# Substitutions in a nanobody against a J domain-containing protein

The starting design is a nanobody modelled against strands and loops of a J domain-containing protein from Streptomycetaceae.

Target: MPETNPEQVECLHEIYDPNWDEPFEGYAIRRHRITKKTPKRIFYTDDWGRTYSLDRQRLEADGEIWDRVHNRRLYLREPELPQPPKRPSVAELKQRMADAHPDRGGNDAEFIAARQKYERARRMAAR

Starting binder: QVQLVESGGGLVQAGGSLRLSCAASGSIRRFAVMGWYRQAPGKQREVVATSISARNIKYADSVKGRFTISRDNDKNTVDLQMNNLKPEDTADYYCRALRLGFGGGSEWYWGQGTQVTVSS

Folding the sequences together gives this model.
Amino acid sequence: MPETNPEQVECLHEIYDPNWDEPFEGYAIRRHRITKKTPKRIFYTDDWGRTYSLDRQRLEADGEIWDRVHNRRLYLREPELPQPPKRPSVAELKQRMADAHPDRGGNDAEFIAARQKYERARRMAAR
Amino acid sequence: QVQLVESGGGLVQAGGSLRLSCAASGSIRRFAVMGWYRQAPGKQREVVATSISARNIKYADSVKGRFTISRDNDKNTVDLQMNNLKPEDTADYYCRALRLGFGGGSEWYWGQGTQVTVSS
């Protein structure tokens, strides 16, 4: 059997935010395996196993391309991201809840949302 | 020199709507992330909405269902449609964008801000 090294698999790169339901920002890299190259096209597999192609000349000339099928930008080289965010501590979430209180210029929706996040994190930390 | 320029702010009554726009001035730049932040008087700046792609959009809980972020792939712009505005939405709104580095580090850009005032 041929031995494969994940670092030898050629990929296209997408950035995404793995903390989609949290108010803080953070970014990570999702890799899409390149399955075939022809003189004009680069082929890759999407998240659901379907194969698509992209303009090879444009991608190789620019290092990136807008993927209209998935409404996202794909990068030929792995980008250098800002440092990933830390998950906020229970203490930080408690402070955000206090700062969102209407008495401090916040509104009810902000306070309720911050309270829910704090309570969720507190329950998770108790486990 | 690239600058982010916001527009669309102003005074609106509670329950009303505004649409904010942000575009890069000067050279056309491609940004990996574009989004909106806001800062009310005496409060910390907070994220309102960010967009990496149509499939990767994030909203602050306080604006979900009322605000919609959208990006124009061809013009490198980002908009924020703000509906059912409340006095609590009063703030300076800032556009922010990330340009990725490949060996040279990533660079964040900020707009100058546009004021939104929601009167009761």

Numbering is sequential along each chain, not by an antibody scheme. Structures and outcomes alike are computed, with no assay behind them.

In the binder's CDR1, R30 lies against target R73. In CDR2, I52 covers target I15, Y16, D17 and Y27, while K58 forms a salt bridge with D17. CDR3 follows the target from Y75 to P82. Each trial modifies the parent, the best design so far, and only variants predicted to improve on it carry forward.

## Trial 1: K58R, G104A, S106H

Owing to K58R, G104A and S106H, the complex is predicted to weaken sharply. In the parent, K58 hydrogen-bonds to the backbone of target N19, E22 and F24, G104 grazes E80, and S106 bonds to E80's backbone. Larger residues may not fit, but the variant cannot be placed reliably.

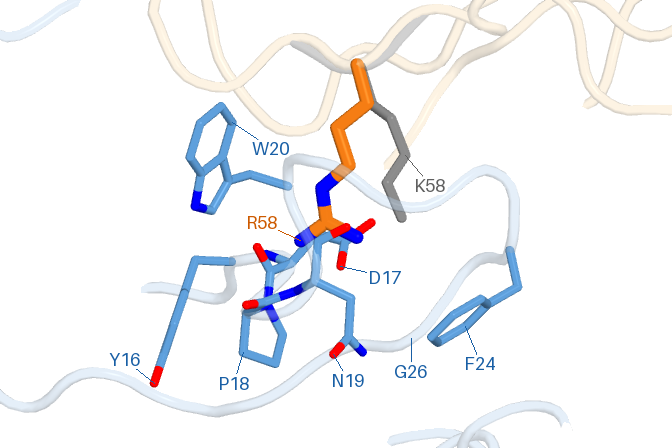
K58R overlaid on the parent's pose near target D17, N19 and F24, with the old side chain gray, the new orange and the target blue. These views use one predicted model apiece and draw its polar contacts as dashes; the text follows the consensus of the predictions, so the two can differ.

## Trial 2: S106Y, W108Y

The S106Y, W108Y variant has far lower predicted affinity than the parent. Binder S106 and W108 both rest against target P82, and W108 also meets Y27. Crowding at 106 or a smaller ring at 108 could disturb this packing, though the new arrangement is uncertain.

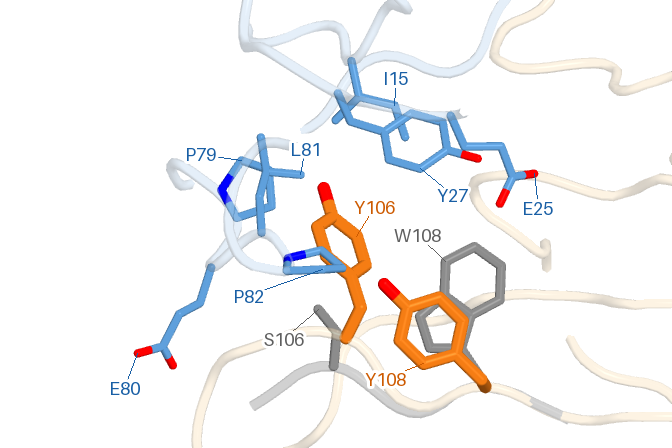
S106Y and W108Y on the parent's pose, with target Y27, E80 and P82.

## Trial 3: I28T, G105P

The binder receives I28T and G105P, and the predicted outcome is improved binding. Position 28 makes no lasting target contact before or after. Proline, lacking an amide hydrogen, gives up G105's backbone bond to target E80, and the pose shifts. These contacts do not explain the gain, although proline might usefully stiffen CDR3. Both substitutions carry forward.

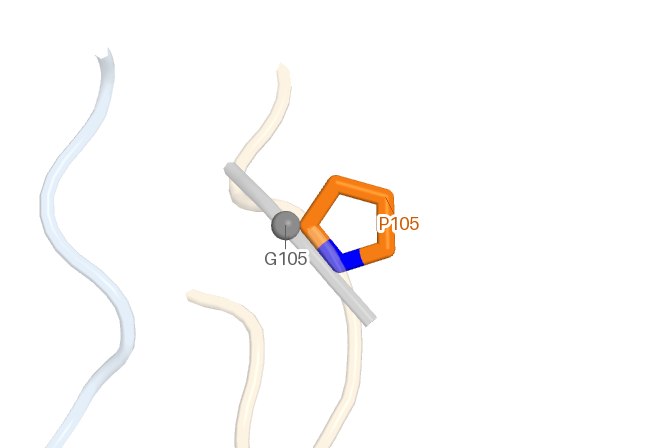
G105P, with the old binder laid onto the new pose and no target residue near enough to draw.

## Trial 4: I52D, S53G, R96F

If the binder takes on I52D, S53G and R96F, its engagement is expected to be enhanced. D52 trades isoleucine's packing for a place near like-charged target E14, G53 retains only slight contact with W66, and F96 loses the salt bridge to E25. However, the binder shifts: its R30 now hydrogen-bonds to target Y75, and A54 settles against N71 and R72. This reseating may outweigh the local losses. The variant becomes the parent.

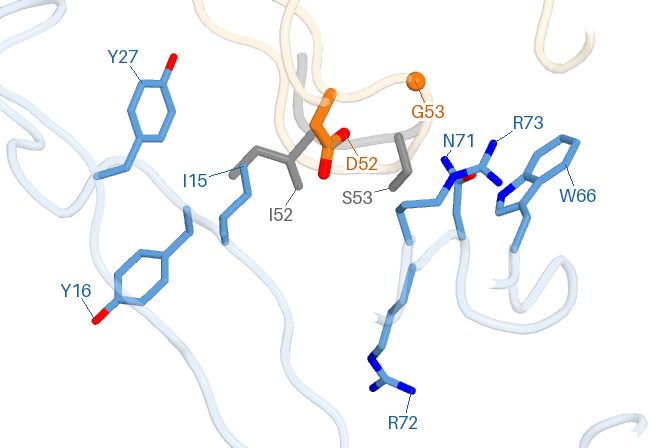
I52D and S53G with target I15, Y16, Y27 and W66.

## Trial 5: T50F, D52Y, N56I

With T50F, D52Y and N56I, predicted binding is severely compromised. The parent's N56 hydrogen-bonds to target E14 and the I15 backbone, chemistry that an isoleucine side chain cannot supply. New rings at 50 and 52 might also crowd target Y27 and E14, but no dependable structure emerges.

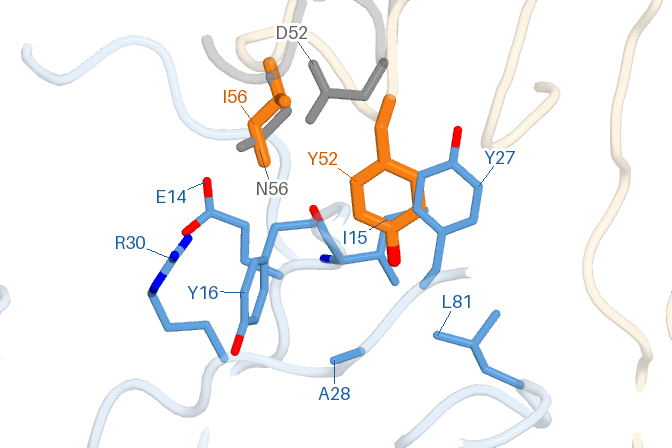
N56I and D52Y on the parent's pose, with target E14, I15 and Y16.

## Trial 6: R30S, D52I, A54D

Together, R30S, D52I and A54D make the nanobody a much worse predicted binder. Serine loses arginine's salt bridge to target E64 and hydrogen bond to Y75. D54 exchanges packing along target N71 to R73 for a backbone bond to N71. In the shifted pose, binder R55 also releases target E14 and N71. I52 regains contact with Y16, D17 and Y27, apparently too little compensation.

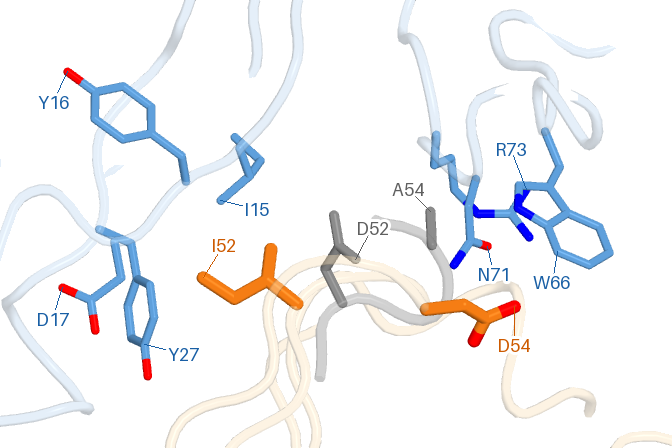
A54D and D52I with target Y16, D17, Y27 and N71.

## Trial 7: T50M, F96R

Owing to T50M and F96R, the modelled complex strengthens. T50 only skims target Y27, whereas the longer, flexible methionine lies against both F24 and Y27. The restored R96, like F96, has no stable target contact, so covering these aromatic rings is the likelier cause, though neither substitution is tested alone. As the pose adjusts, binder K58 meets F24, S106 gains a backbone bond with E80, and L100 leaves I15. Both substitutions are kept.

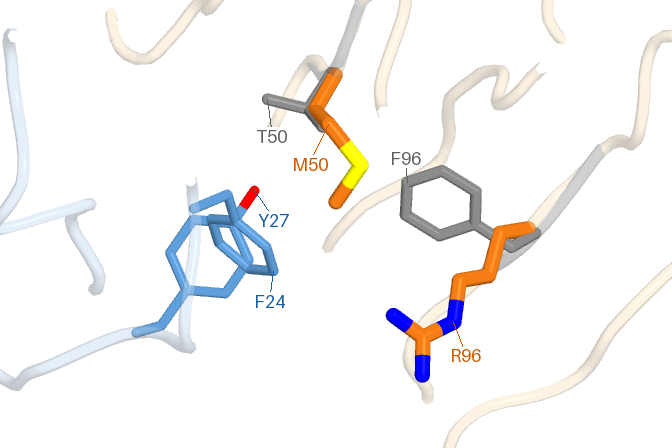
T50M and F96R with target F24 and Y27, the old binder laid onto the new pose.

## Trial 8: A32Y, G53I, F102Q

For the A32Y, G53I, F102Q variant, computed affinity is far below the parent's. Binder F102 spreads across target Y75, R77, E78 and P79, a patch that polar glutamine may cover poorly. The small residues at 32 and 53 also gain considerable bulk. With no trustworthy pose, the cause remains open.

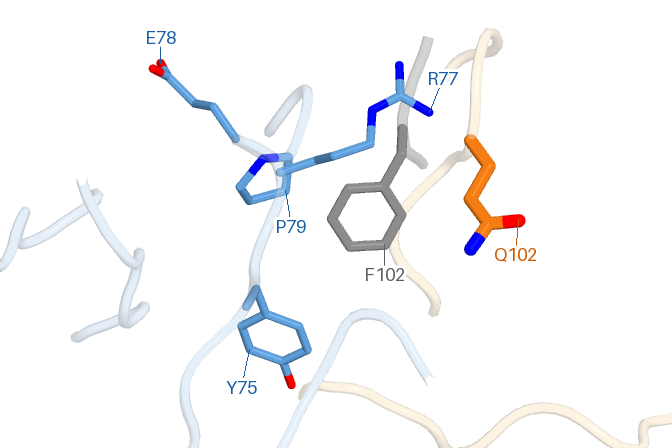
F102Q on the parent's pose, with target Y75, R77, E78 and P79.

## Trial 9: A32L, G53M

The binder receives A32L and G53M, and the result is a steep decline in predicted binding. In the parent, A32 brushes target I15 and Y75, and G53 brushes W66 and N71. The variant's placement is unresolved even with F102 intact, suggesting that at least one of these positions needs to stay small.

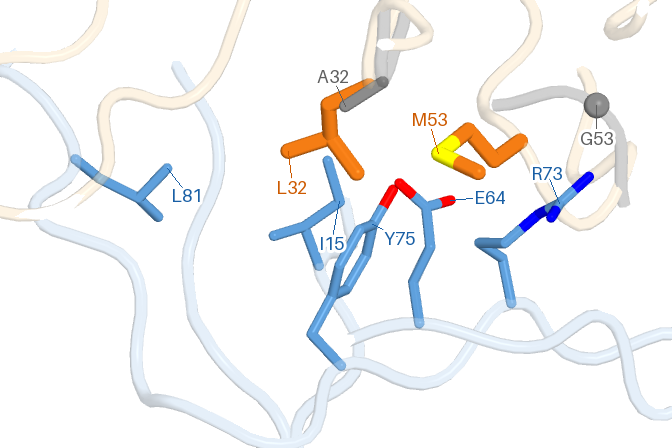
A32L and G53M on the parent's pose, with target I15, E64, R73 and Y75.

## Trial 10: A32V, A54M

If the binder takes on A32V and A54M, its engagement is expected to be badly impaired. V32 still grazes target Y75, while M54 keeps R72 and R73 but swaps N71 for W66. The binder moves, and its R30 loses target E64 and R73. Added bulk probably displaces it, at a cost that contacts gained by R55 and K58 do not repay.

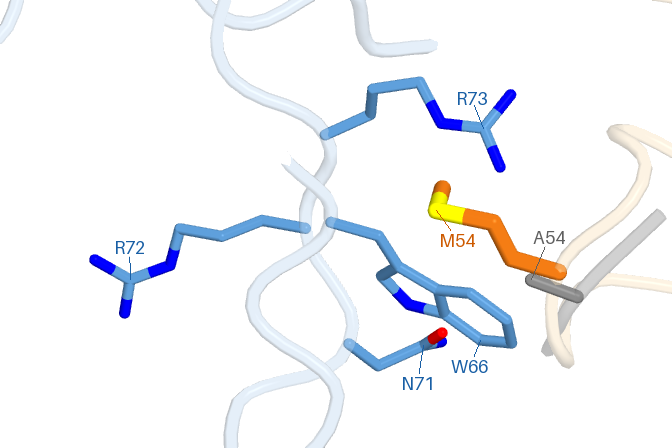
A54M with target W66, N71, R72 and R73, the old binder laid onto the new pose.

## Trial 11: R55Q, G101N, P105R

With R55Q, G101N and P105R, modelled binding is heavily compromised. The parent's R55 forms a salt bridge with target E14, which neutral glutamine cannot retain. G101 pairs its backbone with target E80, and replacing it alongside P105 may reshape CDR3. Both explanations are tentative, as the variant has no well-defined placement.

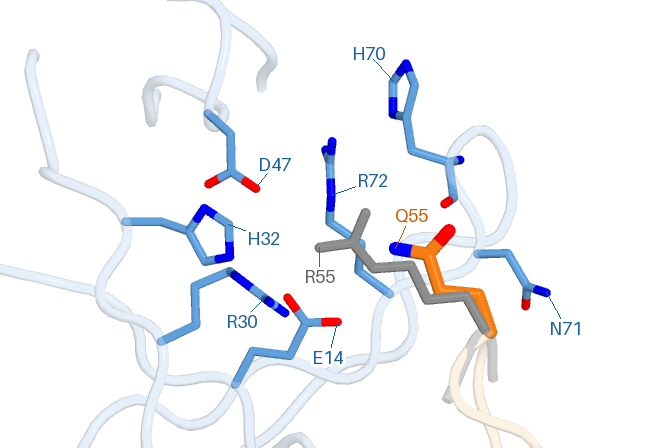
R55Q on the parent's pose, with target E14, N71 and R72.

## Trial 12: M50S, R55F

M50S and R55F make predicted binding much worse. Short, polar S50 scarcely reaches target F24 and Y27. F55 stays against target N71 but loses the backbone bond there, the E14 salt bridge and the R72 contact. Binder R30 also loses its bond to Y75. Lost packing and lost charge pairing may both contribute.

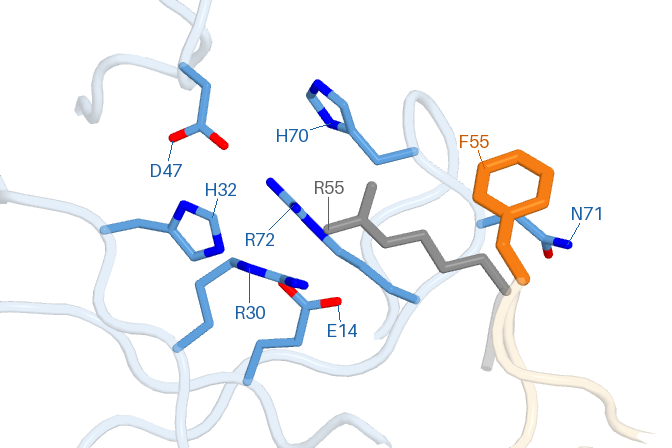
R55F with target E14, N71 and R72.

## Trial 13: R55V, L98I

The R55V, L98I variant has far lower predicted affinity than the parent. Valine cannot pair with target E14, while binder L98 has only glancing contact with I15 and Y27 to lose. Position 55 is the likelier cause, consistent with its earlier replacements, although the new contacts are uncertain.

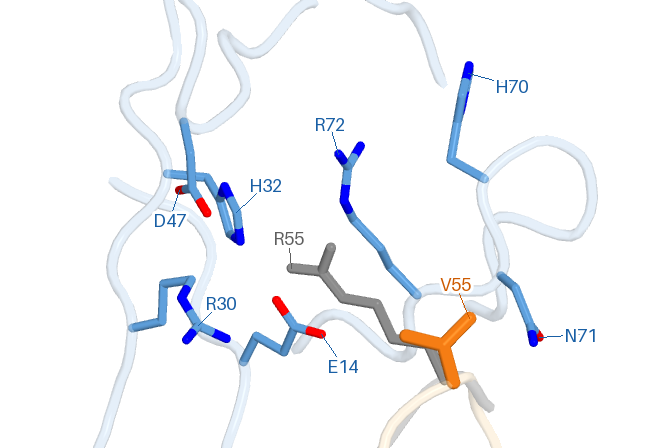
R55V on the parent's pose, with target E14, N71 and R72.

## Trial 14: M50T, K58N, F102Y

The binder receives M50T, K58N and F102Y, and predicted binding declines sharply. Asparagine lacks the charge and reach with which K58 engages target D17 and the backbone of N19, W20 and E22. Threonine probably surrenders methionine's packing, and Y102 adds a hydroxyl to the ring facing target Y75. No reliable structure separates these effects.

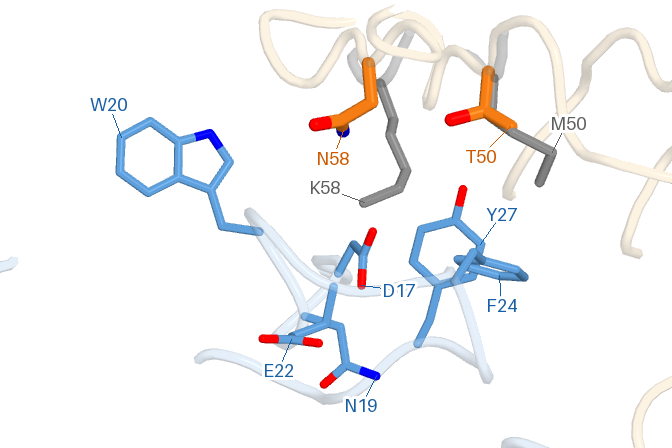
K58N and M50T on the parent's pose, with target D17, F24 and Y27.

## Trial 15: N56R, G101P, F102H

If the binder takes on N56R, G101P and F102H, its engagement is expected to be greatly impaired. Arginine may be too long to reproduce N56's bonds to target E14 and I15. Proline could disrupt the backbone pairing with E80, and histidine offers Y75 and P79 a smaller, more polar ring. The pose is too uncertain to confirm this.

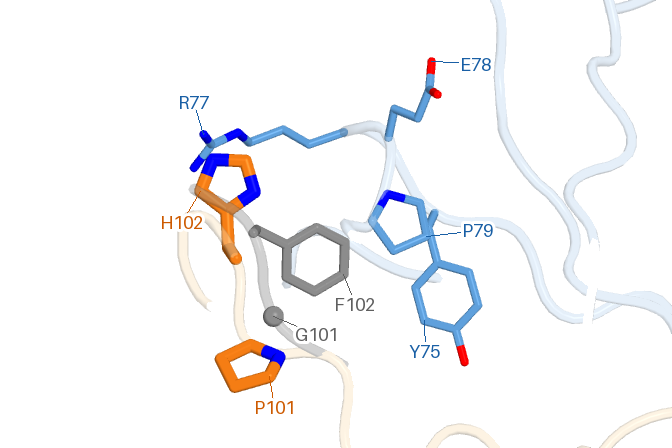
F102H and G101P on the parent's pose, with target Y75, R77, E78 and P79.

## What this target wants from a binder

The best design comes from trial 7 and is predicted to bind far better than the start. It carries I28T, T50M, I52D, S53G and G105P.

Final binder: QVQLVESGGGLVQAGGSLRLSCAASGSTRRFAVMGWYRQAPGKQREVVAMSDGARNIKYADSVKGRFTISRDNDKNTVDLQMNNLKPEDTADYYCRALRLGFGGPSEWYWGQGTQVTVSS

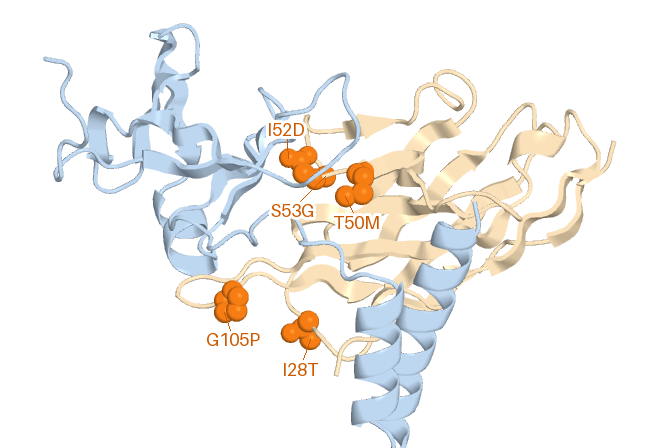
The final complex, with the target pale blue, the binder pale orange and side chains that differ from the start as orange spheres.

The predictions favor long, positive side chains at binder R30, R55 and K58, facing target E64, E14 and D17 respectively, with compact, polar N56 bonding to E14 and I15. They favor hydrophobic cover from M50 and W108 over target F24 and Y27, and from L100 and F102 over Y75 and P79. Binder G101 and S106 hold the target's E80 backbone.

They disfavor removing those charges, adding bulk across binder positions 32, 53 and 54, and enlarging the residues that pair with E80. Because every trial combines substitutions, these preferences are inferred rather than isolated.